Interface mutations in a minibinder against a Sphingomonadaceae DUF86 domain-containing protein

The binder covers a mostly helical surface of its target, a DUF86 domain-containing protein from Sphingomonadaceae, where charged side chains lie among nonpolar ones. The binder has 79 residues and meets this surface with its second and third helices and nearby loops.

Target sequence: MSSSREQHRLLDIVENCDAIAIYIDGLDYARFAADRKTIDASERCLQRITEAVIKIGKDRMGAIAPSIPADAIRGLGNMLRHHYDALDLRIIFATMTDILPVLRAACVAALKDLP

Starting binder sequence: MNEENAERLADEYAEEIRKILGKPGKKINFAELTPSELLEAHLVYAEFYSALREKEGVDEFSDEEEMRLEQLYLKKLQQ

Predicted structure:
């Protein structure tokens, strides 16, 4: 049974993916990496996305978005919070361009299936 | 964390990413990777992490254990 909490988490993911798409529209990596305001805004949105994914949980996210490993999202969230190494903007940028569109589409589909 | 399992899986997954990057058996220089290549290396690390945690029946490794796993994976890529 789906819950209103899952609906809220899915909506959070979609909304933050949409914000990031606006922020990075038309940017290549070099321009992204040179724009501190865009980096900071994008990282905040990514943090919210990773938190929502974790709260939905590995099993449910595996059903919603099977092509996206849950441990990759957990790892990204950990990097954003703890900075065990210097934050690598290459991973941030590639996640936003290569992963988030797939995640967004999966979350939109899951929202349509909620009763 | 079982160190022997971690070593064996790290070898397997390090070679997987080498093949994906078109460098079977070769050392990986992380400074030269494109954003997409570095993300791919991160995704393969996540598969290594998942395989090990599933093999050991744990939901998650501690922050210290994860740091050791990351270092092990990176070491295997640089051999």
């Amino acid at each position: 049974m789906s819950s209103s909490r899952e609906q809220h988490r899915l909506l959070d993911i979609v909304e933050n993916c949409d914000a990031i798409a606006i922020y990075i529209d038309g940017l290549d990596y070099a321009r992204f990496a040179a724009d501190r305001k865009t980096i900071d805004a994008s990282e905040r949105c990514l943090q919210r996305i990773t938190e929502a994914v974790i709260k939905i949980g590995k099993d449910r996210m595996g059903a919603i978005a099977p092509s996206i490993p849950a441990d990759a999202i957990r790892g990204l969230g950990n990097m954003l919070r703890h900075h065990y190494d210097a934050l690598d903007l290459r991973i941030i940028f590639a996640t936003m361009t290569d992963i988030l569109p797939v995640l967004r589409a999966a979350c939109v589909a899951a929202l349509k299936d909620l009763p | 964390m079982n160190e022997e399992n971690a070593e064996r899986l790290a070898d397997e997954y390090a070679e997987e990413i080498r093949k994906i990057l078109g460098k079977p058996g070769k050392k990986i220089n992380f400074a030269e990777l494109t954003p997409s290549e570095l993300l791919e290396a991160h995704l393969v690390y996540a598969e290594f992490y998942s395989a090990l945690r599933e093999k050991e029946g744990v939901d998650e490794f501690s922050d210290e254990e994860e740091m050791r796993l990351e270092q092990l994976y990176l070491k295997k890529l640089q051999q």

All structures and binding effects described here come from computation, not from experiment. Each mutant is made from, and compared with, the best design so far, called the parent. Mutations are always in the binder, and target residues are marked as such.

(1) L33I with S50P gives a large predicted loss, and the binder can no longer be placed reliably. In the parent, the loop backbone at L33 hydrogen-bonds to target R90, and S50 in helix 2 to target D71. Proline lacks the hydroxyl and may distort the helix, although its effect is not isolated.

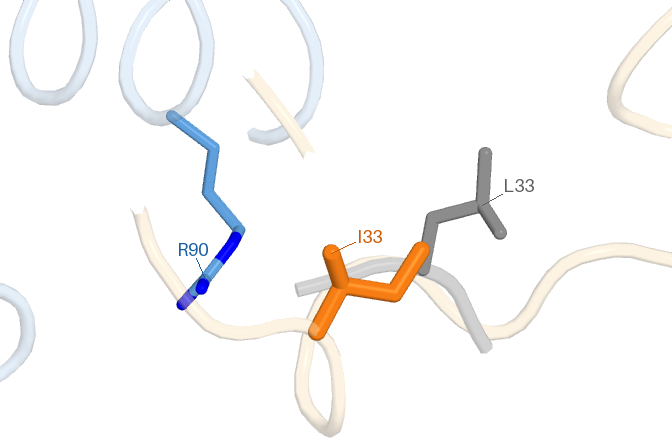
L33I beside target R90, with the old side chain in gray, the new one in orange and the target in blue. Here and below, any dashes link polar atoms that lie close in one sampled model; the description keeps to bonds found in a majority of the models.

(2) A31K with H42S makes the modelled interaction much weaker, leaving no dependable binding geometry. Loop residue A31 only grazes target R90, whereas H42 in helix 2 lies against target G75 and hydrogen-bonds to the backbone of target A72. Serine is probably too short to replace the ring.

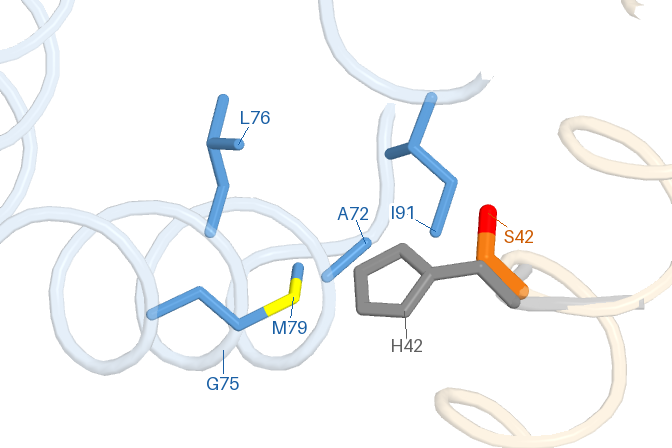
H42S, with the mutant laid onto the parent's pose, near target A72, G75, M79 and I91.

(3) R53I with D63E comes out behind in the prediction. R53 in helix 2 forms a salt bridge with target D71, while isoleucine makes no lasting contact, and binder D59 also loses its bridge to target K58. Position 63 in helix 3 stays marginal, so the missing positive charge is the likelier cause.

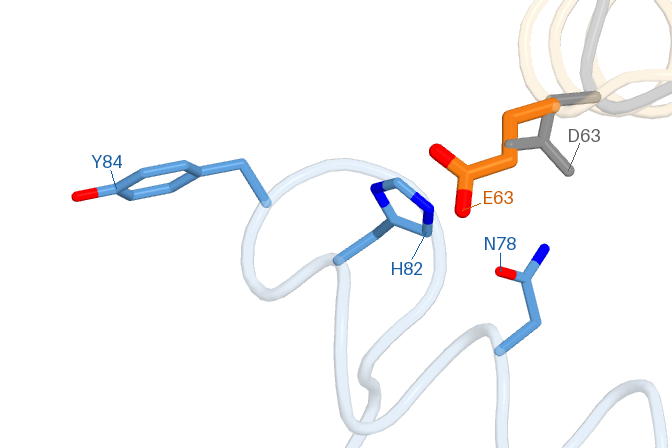
D63E near target N78, H82 and Y84.

(4) L33E with E66G is predicted to be harmful. The backbone bond from position 33 to target R90 survives, but glycine gives up the salt bridge from E66 in helix 3 to target R74. That loss, perhaps with a more flexible helix, may explain the result.

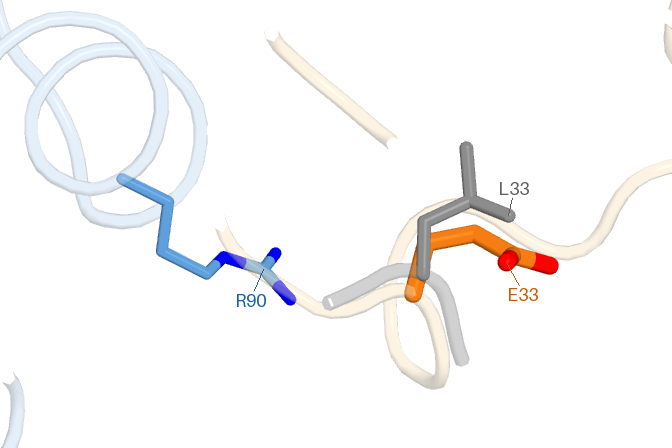
L33E next to target R90.

(5) The mutant carrying L33D, A46H, D59I and E60Q is expected to be a much weaker binder, and its placement is uncertain. In the parent, A46 in helix 2 sits against target D71 and A72, where histidine may not fit. The mutant also removes the loop acids that meet target K58 and R74.

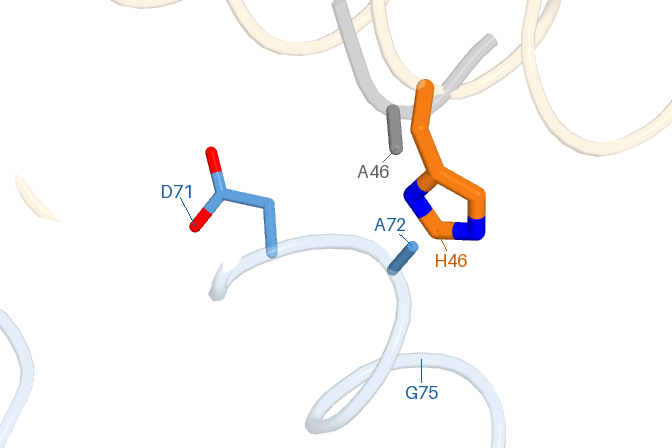
A46H with target D71, A72 and G75.

(6) L33A, L39M, R53P and D59S together fall far behind in the prediction, with no well-defined complex. The parent's L39, in helix 2, rests on target A94 and I99, while R53 and D59 pair with target D71 and K58. Removing both charges and putting proline in a helix could each contribute.

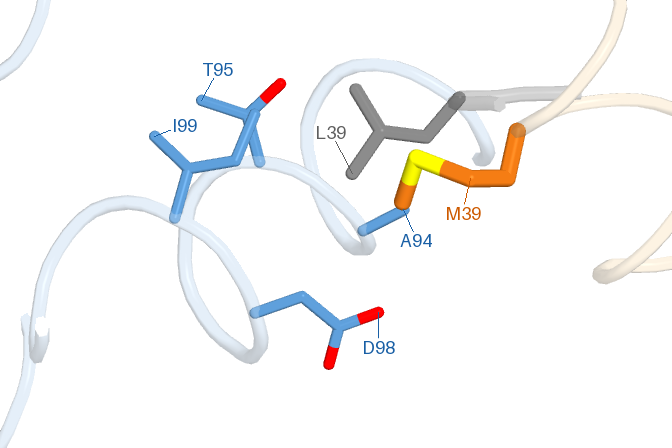
L39M among target A94, T95, D98 and I99.

(7) D63E with E66W weakens the modelled interaction. E63 gains a salt bridge to target R81 and a hydrogen bond to target H82, but W66 trades the bridge to target R74 for contact with target G75. As in mutant 4, an acid at position 66 appears to matter.

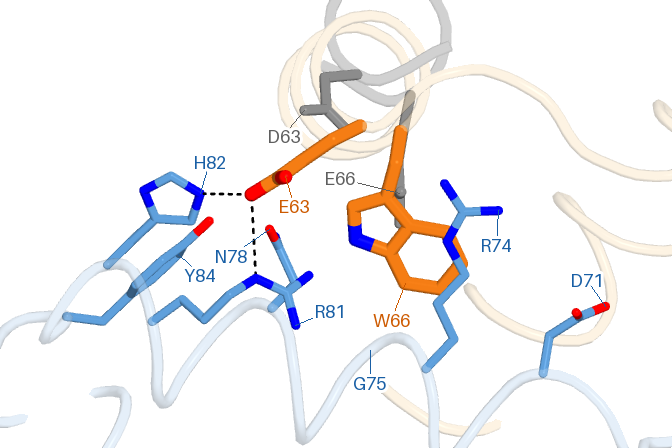
E66W and D63E near target R74, G75, R81 and H82.

(8) F30L with E66D gives a large predicted gain, and this mutant becomes the parent. D66 keeps the bridge to target R74 and adds a hydrogen bond to target N78, while binder D63 now engages target N78 and R81. Loop position 30 retains its backbone bond to target R90, though binder H42 loses contact with target A72 and G75. The shorter acid may seat helix 3 better, but neither mutation is tested alone.

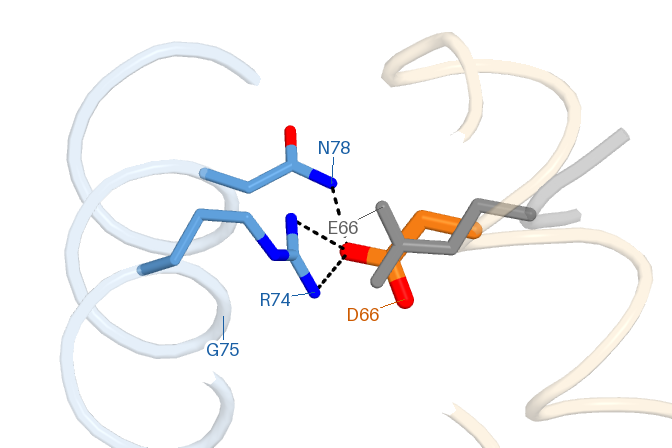
E66D beside target R74, G75 and N78.

(9) S36R with L38A is predicted to be helpful, and both helix 2 mutations are carried forward. R36 replaces a hydrogen bond to target D98 with a salt bridge. A38 still touches target R90 but no longer reaches target D88 or I91, and binder H42 recovers its contacts with target A72 and G75. Charge pairing, reduced bulk or both may be responsible.

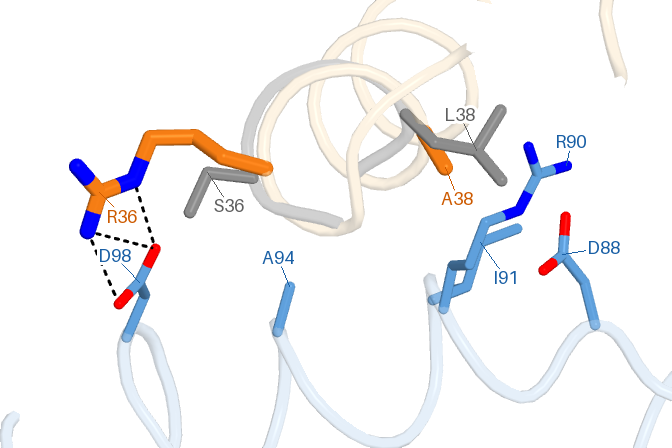
L38A and S36R with target D88, R90, I91 and D98.

(10) S50N with E70Y leaves the modelled interaction about the same, so the parent stays. N50 touches target D71 without serine's hydrogen bond, and binder R53 and D59 lose their salt bridges. In helix 3, Y70 settles against target M79, which glutamate hardly reaches, possibly offsetting those losses.

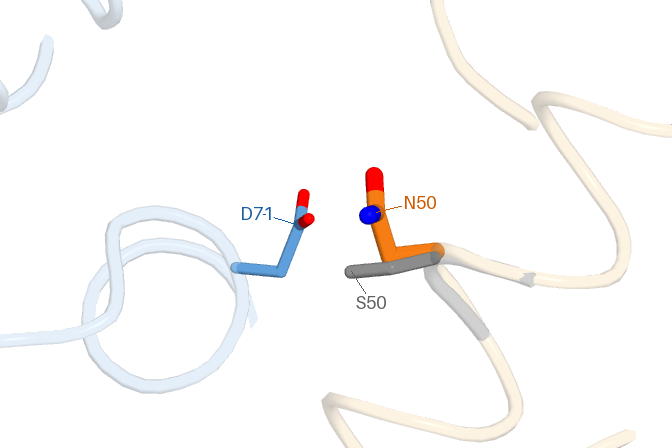
S50N next to target D71.

(11) H42T with M67T brings a large predicted loss. H42 bonds to the backbone of target A72 and contacts target G75, M79 and I91, whereas threonine only brushes the last of these. In helix 3, T67 loses methionine's contacts with target H82 and Y84. Both threonines seem too short to fill their sites.

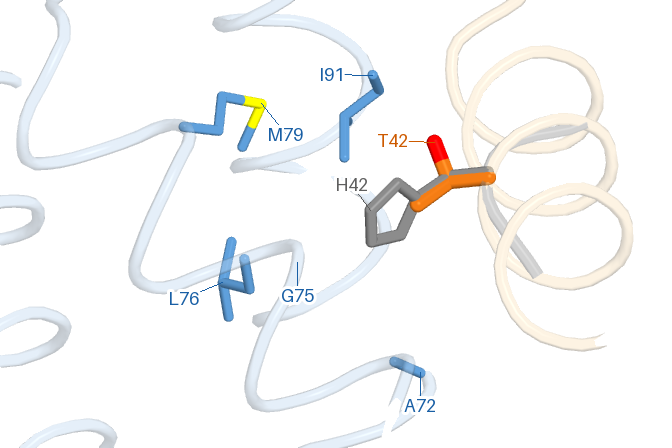
H42T among target A72, G75, M79 and I91.

(12) With L33F, L39F, R53W and Q71V, the modelled interaction gets much weaker and no reliable arrangement emerges. The mutations remove the side chains that pair with target D71 and, from position 71 in helix 3, hydrogen-bond to target D85. The new aromatic rings may also crowd the interface.

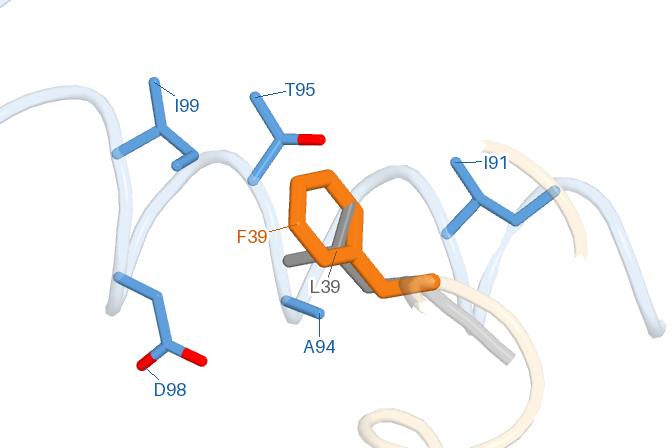
L39F near target I91, A94, D98 and I99.

(13) R53N with D66L is expected to make a weaker binder. N53 loses the bridge to target D71. L66 still lies against target R74 and N78 but can form neither a salt bridge nor a side-chain hydrogen bond, suggesting that contact alone does not satisfy this polar patch.

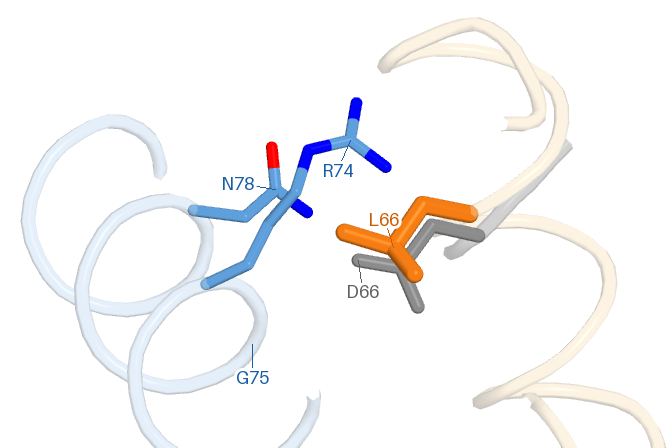
D66L beside target R74, G75 and N78.

(14) H42Y, S50R, D63E and Q71E are together predicted to be harmless but no better, and are not kept. Y42 occupies histidine's site and hydrogen-bonds to the backbone of target A72 and L76, so another polar ring appears acceptable. E63 keeps the bridge to target R81, while positions 50 and 71 lose their hydrogen bonds to target D71 and D85.

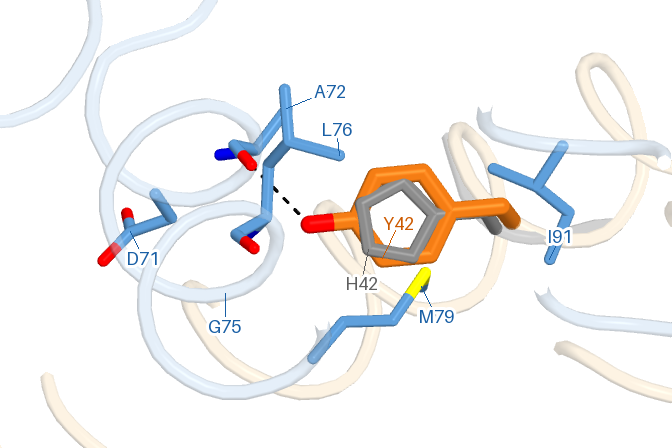
H42Y among target A72, G75, L76, M79 and I91.

(15) A46R, S50Y, D63H and Q71K come out behind in the prediction. R46 loses alanine's close fit against target D71 and A72, and binder H42 loses contacts nearby, as though added bulk displaces helix 2. H63 also forfeits the bridge to target R81, and K71 the hydrogen bond to target D85.

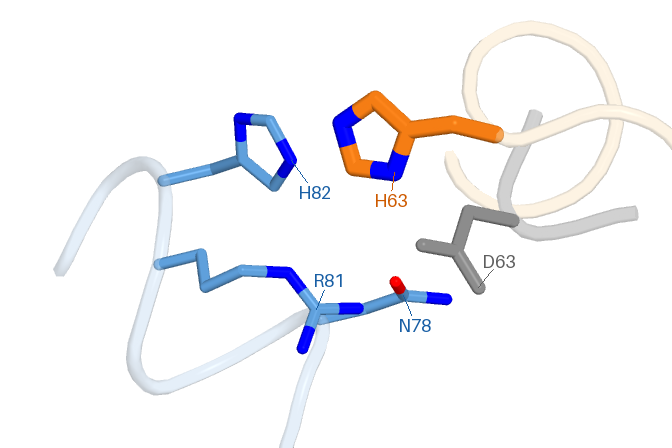
D63H with target N78, R81 and H82.

(16) P35W with L39Y is predicted to be very harmful. Both helix 2 positions keep their partners, with W35 adding target F93 and A94 and Y39 adding target I91. The contacts do not explain the loss, though the large rings may fit only with strain.

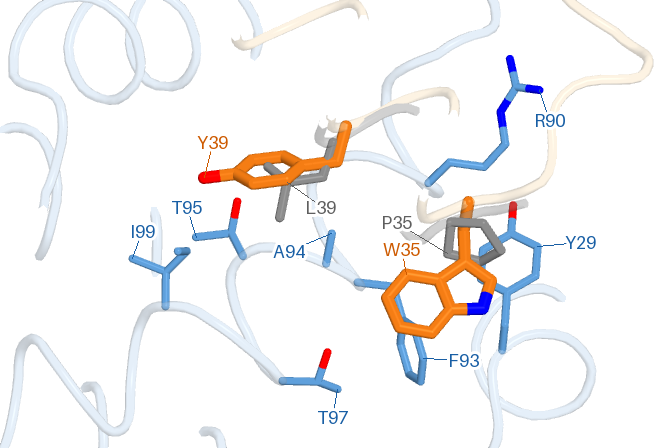
P35W and L39Y near target Y29, R90, F93, A94 and I99.

(17) E60W with D63Y comes out roughly level in the prediction, and the parent is retained. In the loop, W60 spreads over target I54, K58, A70, D71 and R74, a patch glutamate scarcely touches. Y63 gives up polar bonds to target N78, R81 and H82, so the effects may cancel.

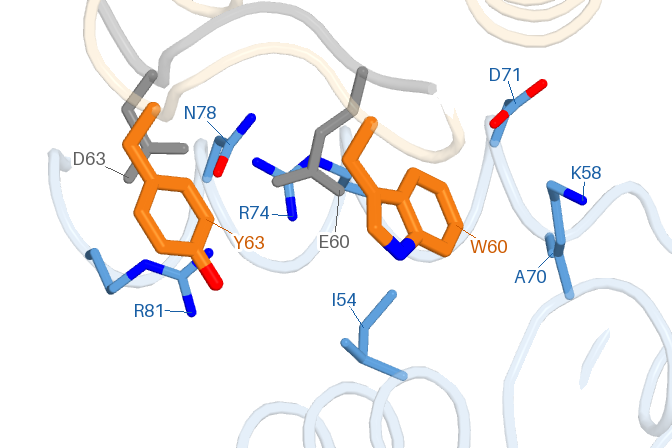
E60W and D63Y with target I54, K58, D71, R74 and R81.

(18) E47K, R53K, D59E and E70W strengthen the modelled interaction, and all pass into the new parent. Where E70 makes little contact, W70 lies against target L87 and I91 and hydrogen-bonds to target D85. K53 preserves the bridge to target D71, E59 loses the one to target K58, and position 47 in helix 2 remains off the interface. Tryptophan's nonpolar ring and NH donor plausibly supply the gain, but its effect is not isolated.

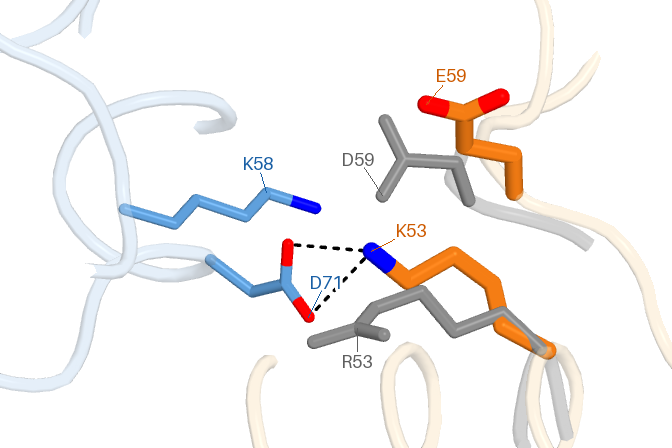
R53K and D59E beside target K58 and D71.

(19) L30Q, A31Y, L39R and W70K produce a large predicted loss. Positions 30 and 31 lose their backbone bonds to target R90. R39 pairs with target D98 while binder R36 loses that pairing, and K70 exchanges tryptophan's contacts for a bridge to target D88. The new charges seem poor substitutes at these largely nonpolar sites.

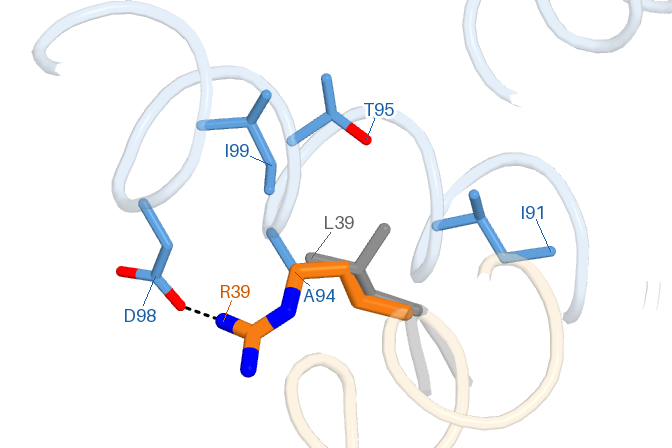
L39R among target I91, A94, D98 and I99.

The best design overall is mutant 18, which is expected to be a much stronger binder than the start and has a confidently modelled interface. It carries F30L, S36R, L38A, E47K, R53K, D59E, E66D and E70W.

Final binder sequence: MNEENAERLADEYAEEIRKILGKPGKKINLAELTPREALEAHLVYAKFYSALKEKEGVEEFSDEEDMRLWQLYLKKLQQ

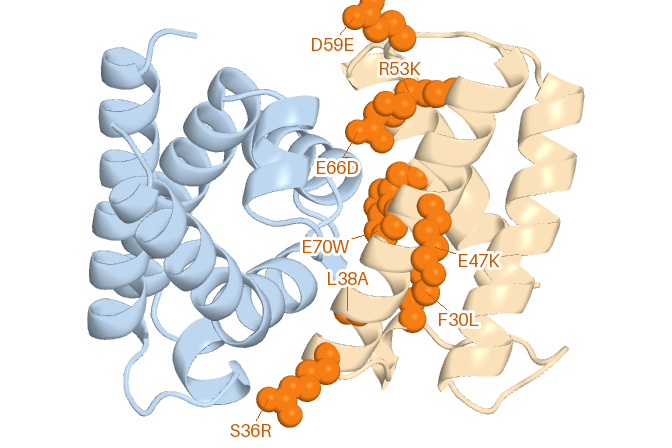
The whole final complex, with the target in pale blue, the binder in pale orange and side chains that differ from the start as orange spheres.

The predictions favor a binder that matches this target's charges, although every preference is inferred from combined mutations. Helix 2 does best with arginine at 36 facing target D98, and lysine or arginine at 53 facing target D71. Helix 3 does best with aspartate at 66 for target R74 and N78, supported by a more replaceable acid at 63 near target R81. The favored packing comes from proline at 35, leucine at 39, alanines at 38 and 46, histidine or tyrosine at 42, methionine at 67 and tryptophan at 70, while the loop backbone at 30, 31 and 33 holds target R90. The predictions argue against proline at 50 or 53, bulkier residues at 35, 39 or 46, short side chains at 42, and removal of the charge at 53 or 66.